# Mutating a nanobody against a bacterial aspartyl protease family protein

Target, a bacterial aspartyl protease family protein: MSVTIEQNAGKALVAQGKAVPPPQVGFALIDTGASNSCIDEQAAQKLGLPVIDQGFMLSATHEKVACNIYPVLITTPIMNFNVPRAMGASLAAHGLVAIVGRDVLQRCNFFYNGLTGEFTLSV

Starting nanobody, numbered sequentially: QVQLVETGGGLVQAGGSLRLSCAASGSISDIANMGWFRQAPGKEREFVATIFPRYGITYYADSVKGRFTISRDNGKNMVYLQMHSLKPEDTAIYYCAAREYGSGRFEEGYDYWGQGTQVTVSS

The two are predicted to dock like this:
């Protein structure tokens, strides 16, 4: 799924006369196995997203890996999702800018057609 | 308030070209991106292309990649959709749409829509 990620407070920045950093373009994986959404750490830094908390995620070897928590806007061509607590991860090596987890999906209608491999998100 | 007015629609033969224009007026400083959507008879409205004008970042639906180009003039109030290699399946009403910078709501869509311009591609 092609997405951008953006500064989620862009309207407030404009009202303050501040520049809004350019959106960061890439692909998102929809992952029903993920409790929390993730964004690429370098993309988060380019957006100037504030670190609002520290969290942990489990590695493939079940080790805790520390991560920053960022508020971000994940945009599709049709609609945008504010994700107040996205986890920063190294996603660029996997060809991704984001992973969309159940924190977003639980607020959507998610339809998957296994016969065609097609899916849709709606609210 | 932002007003959007589309122009440039019409009748064209298959393989032909057409350029749509969208004039934006009003409170345009709050606009993050602008795009084109289309709706054929009996079908849902579908995404065509979008541009983040400040950065020149563009997206295209797979069905129009390589044939359509979205652009903006340096005057910043006009967005264009240059269409080449038109097919009968491109026949639709084409809508210009604009989205404000994010406000922190969970889901945000396009805030402003034009009235549409008809494109008809004959075989």
């Amino acid at each position: 799924m092609s997405v951008t990620i953006e500064q989620n407070a862009g309207k407030a920045l404009v009202a303050q006369g501040k520049a809004v950093p350019p959106p960061q373009v890439g692909f998102a994986l929809i992952d029903t196995g993920a409790s929390n959404s993730c964004i690429d750490e370098q993309a988060a830094q380019k957006l100037g997203l504030p670190v609002i908390d520290q969290g942990f995620m489990l590695s493939a070897t079940h080790e805790k890996v520390a991560c920053n928590i960022y508020p971000v806007l994940i945009t599709t061509p049709i609609m945008n999702f504010n994700v107040p607590r996205a986890m920063g991860a190294s996603l660029a090596a996997h060809g991704l800018v984001a992973i969309v987890g159940r924190d977003v999906l639980q607020r959507c209608n998610f339809f998957y057609n296994g016969l065609t491999g097609e899916f849709t998100l709606s609210v | 308030q932002v007003q959007l007015v589309e122009t440039g629609g019409g009748l064209v033969q298959a393989g032909g070209s057409l350029r749509l224009s969208c004039a934006a007026s009003g409170s345009i400083s709050d606009i993050a991106n602008m795009g084109w959507f289309r709706q054929a008879p009996g079908k849902e409205r579908e995404f065509v292309a979008t541009i983040f004008p400040r950065y020149g970042i563009t997206y295209y639906a797979d069905s129009v990649k390589g044939r359509f180009t979205i652009s903006r003039d340096n005057g910043k109030n006009m967005v264009y959709l240059q269409m080449h290699s038109l097919k009968p399946e491109d026949t639709a009403i084409y809508y210009c749409a604009a989205r404000e910078y994010g406000s922190g709501r969970f889901e945000e869509g396009y805030d402003y829509w034009g009235q549409g311009t008809q494109v008809t591609v004959s075989s």

Nothing was measured in the laboratory: all structures and effects on binding are model predictions.

## Design 1: D30G, Y59W, E100K

These mutations brought a predicted loss against the starting nanobody and left no reliable binding pose. In CDR1, D30 had only grazed target V14, while Y59 in CDR2 had rested on target T4 and V25. E100 in CDR3 had formed a salt bridge with target K11, so a lysine there may have turned attraction into repulsion.

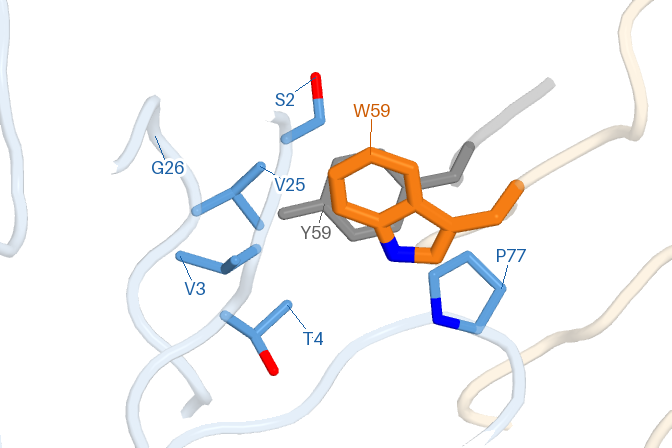
Y59W near target T4, V25 and P77, with the old side chain gray, the new one orange and target residues blue. Each close-up shows one of several predicted models, with close polar atoms joined by dashes; the discussion ignores those that don't recur across predictions.

## Design 2: S103G, E107Q

This CDR3 pair was a predicted loss, and its pose was uncertain. S103 had brushed target N8 and K11, and E107 had brushed target N80. Such faint contacts do not explain the result.

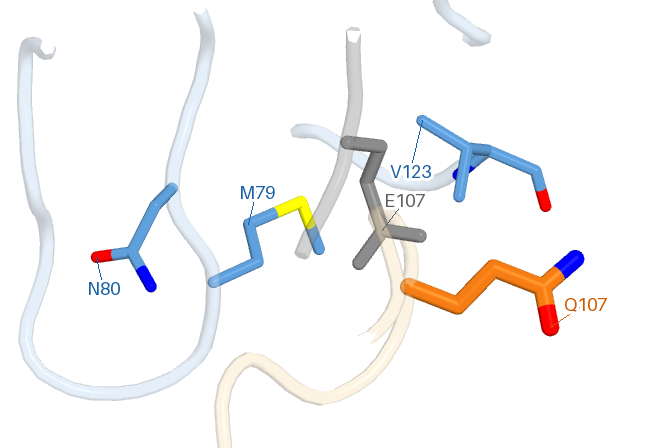
E107Q near target M79, N80 and V123, overlaid on the earlier pose.

## Design 3: G102P, E107R

A large predicted loss followed, with no dependable pose. G102 had shared a backbone hydrogen bond with target K11. Proline lacks an amide hydrogen and restricts the backbone, which may have disrupted that fit, although the charge reversal at binder position 107 could also have contributed.

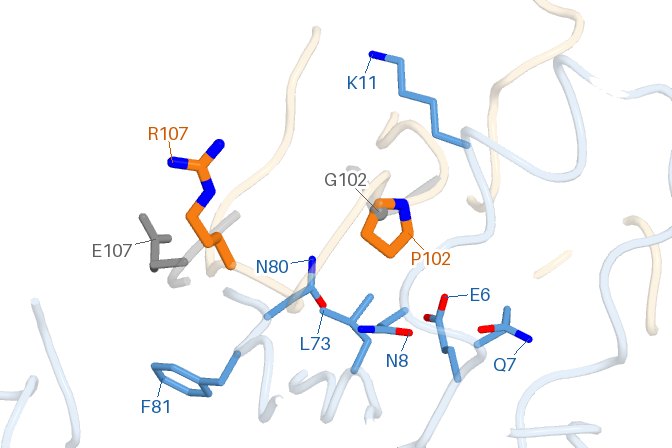
G102P and E107R near target N8, K11 and N80, overlaid on the earlier pose.

## Design 4: D30Y, Y59F, E107Q

Together these gave a large predicted gain and became the working design. Y30 spread across target K11, V14 and A15, a helical surface whose nonpolar carbons suit an aromatic ring. F59 kept target T4 and V25 and added P77, while Q107 made a backbone hydrogen bond with target N80. E107Q had also appeared in a loss, so the gain probably did not come from it alone.

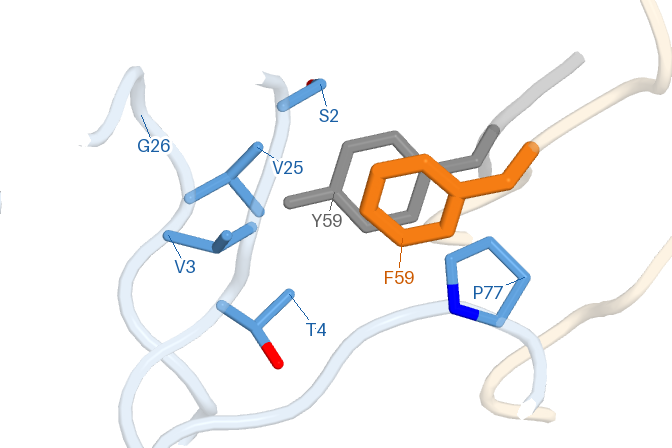
Y59F near target T4, V25 and P77.

## Design 5: F52M, Y101R

The result was a large predicted loss, without a trustworthy pose. F52 in CDR2 had lain against target T4, E6 and P23, and Y101 in CDR3 against target G10, K11, V14 and V20. Flexible chains probably covered these surfaces less well than rings, and arginine brought positive charge near target K11.

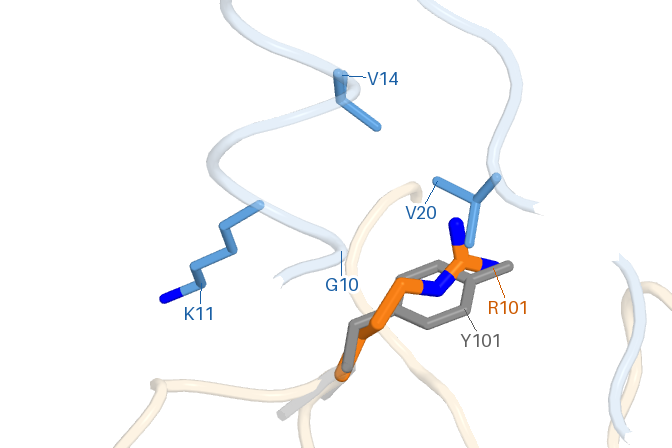
Y101R near target G10, K11, V14 and V20.

## Design 6: R105G, Q107S

Predicted binding was essentially unchanged, and the working design stayed. R105 had scarcely reached target N82, and both replacements made only glancing contacts around target N80. Backbone hydrogen bonds disappeared from Q107 to target N80, G102 to target G10 and K11, and G104 to target N8. The contacts do not show why this cost so little.

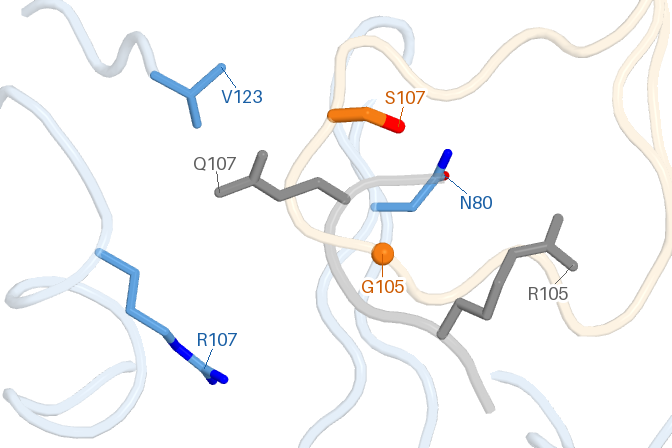
Q107S and R105G near target N80, R107 and V123.

## Design 7: I57V, F106E

This pair produced a predicted gain and was carried forward. In CDR3, F106 had leaned against target F81 and R107, whereas E106 formed a salt bridge with that arginine. In CDR2, the shorter V57 kept target V25 but lost P23. The new charge pairing is the likelier source of the gain, though it was not tested alone.

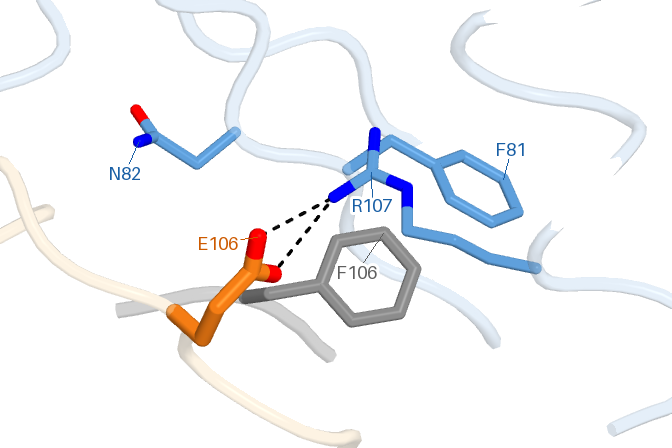
F106E near target F81, N82 and R107.

## Design 8: F52A, Y55L, V57G

Shrinking these CDR2 side chains caused a large predicted loss. A52 and G57 made no lasting contact. L55 retained target P22 but lost the tyrosine's contact with P23 and its hydrogen bond to the target V20 backbone. Binder F59 also left target T4 and V25. This proline-rich loop and its neighboring strands appear to need bulky cover.

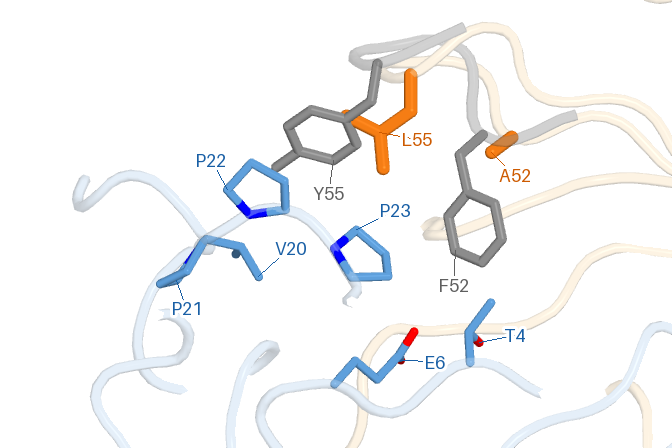
Y55L and F52A near target T4, E6 and V20 to P23.

## Design 9: E100L, G104R, Y110F

These CDR3 mutations left predicted binding about level and were not kept. L100 gave up the salt bridge to target K11, R104 lost the glycine's backbone bonds to target N8 and N82, and F110 lacked the hydroxyl that had bonded to the target P77 backbone. G102 lost its backbone bonds too. New ones from binder R105 and E106 to target N80 may have compensated.

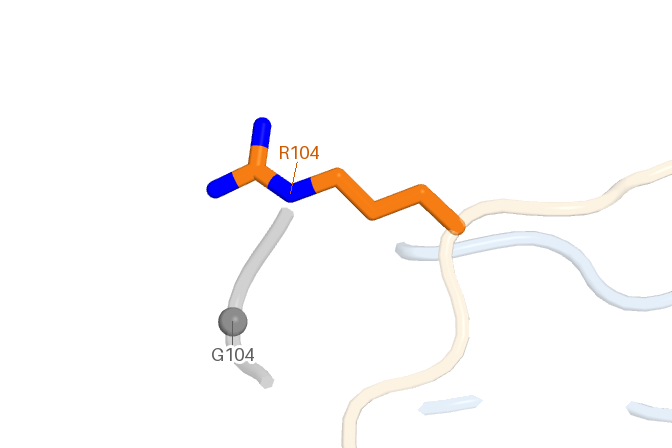
G104R with the old binder overlaid on the new pose and no target residue close enough to draw.

## Design 10: G102Q, E106Q

Here the outcome was a large predicted loss. Q102 touched target L73 in place of the glycine's backbone bonds to target G10 and K11, and neighboring S103 and G104 lost bonds to target N8 and N82, respectively. Q106 hydrogen-bonded to target R107 and the N82 backbone but could not form a salt bridge. Either mutation could have been responsible.

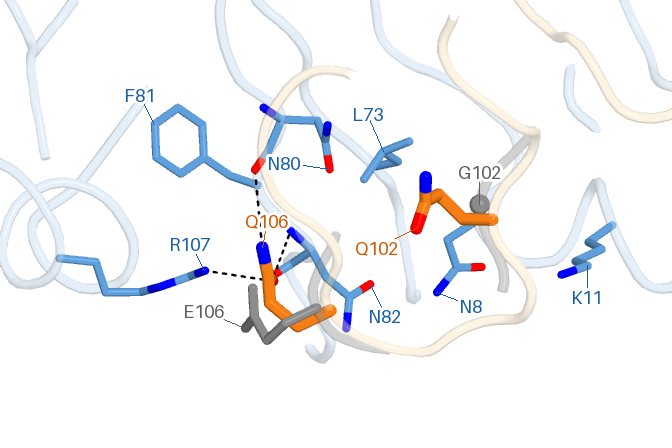
G102Q and E106Q near target K11, L73, N82 and R107.

## Design 11: Y101W, G104Y

Enlarging both residues led to a large predicted loss. W101 reached target E6 and P23 but left K11 and V14. Y104 lay against target L73, N80 and N82, yet the backbone bonds from binder positions 102–104 to target N8, G10, K11 and N82 were gone. The added bulk seems to have displaced CDR3 from the helix.

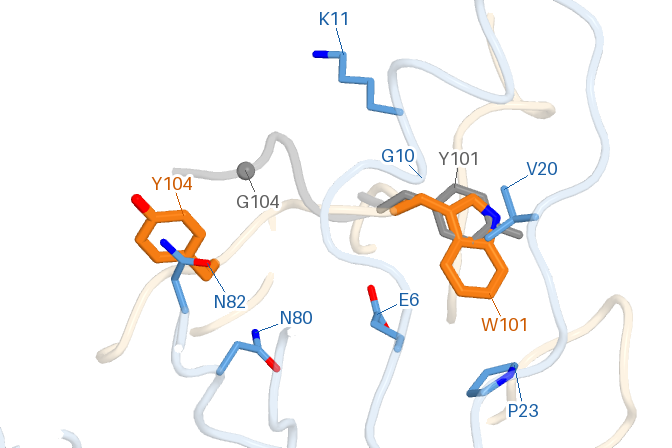
Y101W and G104Y near target E6, K11, P23, N80 and N82.

## Design 12: Y30S, E100K, E106Y

This combination gave a large predicted loss and no credible pose. It removed the ring covering target K11, V14 and A15, along with the salt bridges to target K11 and R107. Both designs containing K100 had fared poorly while the one with L100 held level, suggesting that positive charge there mattered more than losing the bridge.

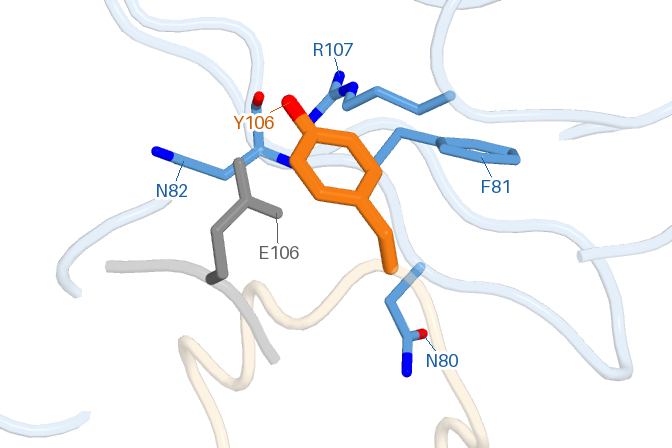
E106Y near target F81, N82 and R107, overlaid on the earlier pose.

## Design 13: R99I, G102D

The model returned a large predicted loss and could not place the nanobody reliably. Isoleucine could not replace the salt bridge from R99 to target E6. Aspartate put a charged side chain where G102 had nestled against the target G10 and K11 backbone, probably with little room to spare.

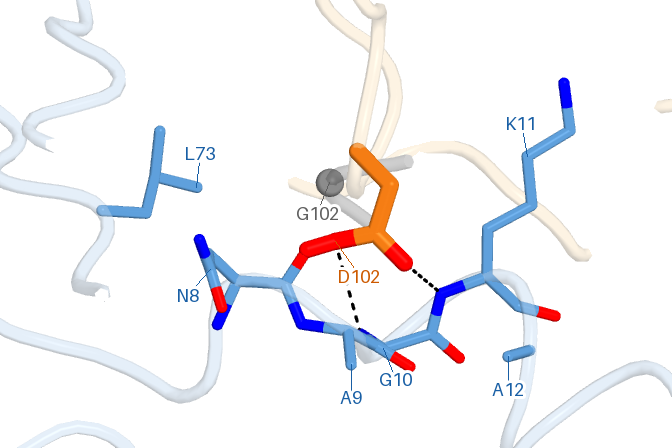
G102D near target N8, G10, K11 and L73.

## Design 14: E108D, G109N

These neighboring CDR3 mutations amounted to a large predicted loss. D108 gained a backbone bond to target N80, which E108 had only skimmed. N109 kept the glycine's bond to N80 and added hydrogen bonds to the target I78 and M79 backbone. The richer contacts do not explain the loss, though replacing glycine may have strained the loop.

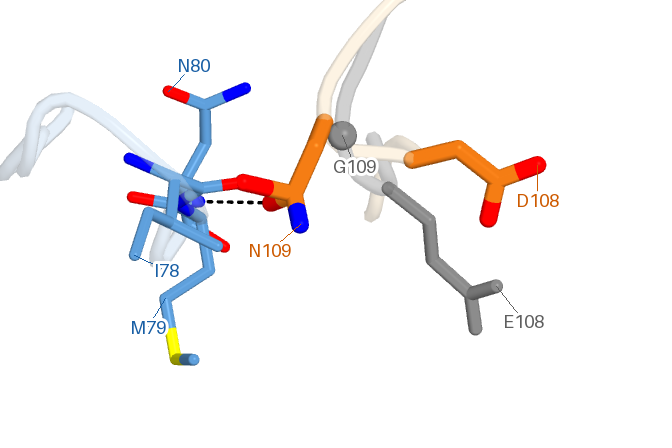
G109N and E108D near target I78, M79 and N80.

## Design 15: V57I, Y110F

A predicted gain made this the working design. The restored I57 again reached target P23 as well as V25. F110 lost the hydrogen bond to target P77 and touched it only lightly, while binder R99 gained a hydrogen bond to target N80. Y110F had earlier been part of a neutral result, so fuller packing by isoleucine is a plausible but unproven cause.

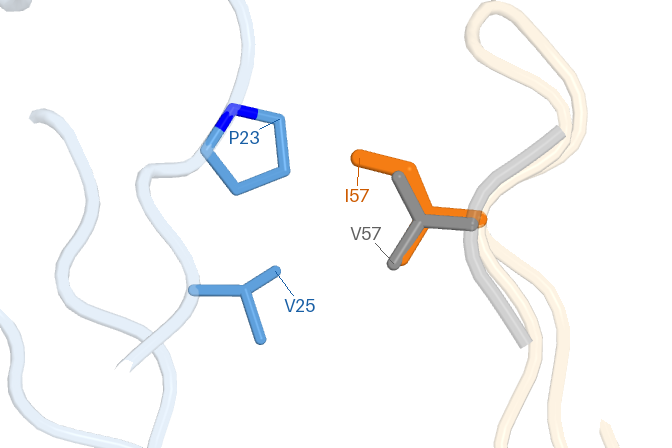
V57I near target P23 and V25.

## Design 16: Y101S, G102N

This pair registered a large predicted loss. S101 touched only target G10, giving up K11, V14 and V20. N102 bonded to the target N8 backbone instead of G10 and K11, and S103 lost its own bond to N8. Every replacement at binder position 101 or 102 had accompanied a large loss, although none was tested singly.

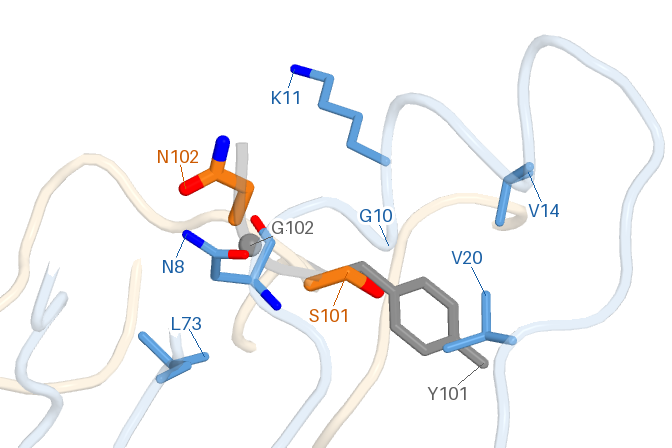
G102N and Y101S near target N8, G10, K11, V14 and V20.

## What the predictions favor

Design 15 was the best overall, with a confidently modelled interface and a large predicted gain over the start. It carried D30Y, Y59F, F106E, E107Q and Y110F.

Final nanobody: QVQLVETGGGLVQAGGSLRLSCAASGSISYIANMGWFRQAPGKEREFVATIFPRYGITFYADSVKGRFTISRDNGKNMVYLQMHSLKPEDTAIYYCAAREYGSGREQEGFDYWGQGTQVTVSS

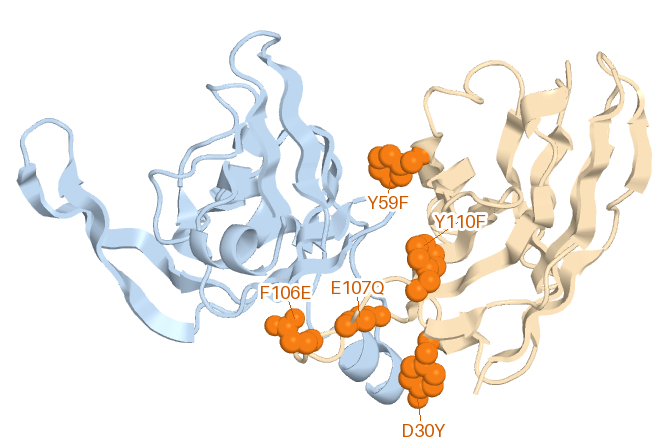
The final complex, with the target pale blue, the binder pale orange and side chains that differ from the start as orange spheres.

The predictions favored broad, largely nonpolar side chains over the target's exposed patches. Binder Y30 and Y101 covered the helix around target K11 and V14. Binder F52, Y55, I57 and F59 covered target T4, P21 to P23, V25 and P77, while the unmutated framework residues F37 and F47 met target I78.

They also favored complementary charges, with binder R99 opposite target E6, E100 opposite target K11, and E106 opposite target R107. Glycine was preferred at binder position 102 and perhaps 109, where the backbone made the hydrogen bonds. Positions 105, 107 and 110 looked more tolerant.

Since mutations always came in groups, these preferences remain inferences. The predictions argued against lysine at binder position 100, replacing Y101 or G102, shrinking the CDR2 side chains together, and assuming that more contacts make a better design.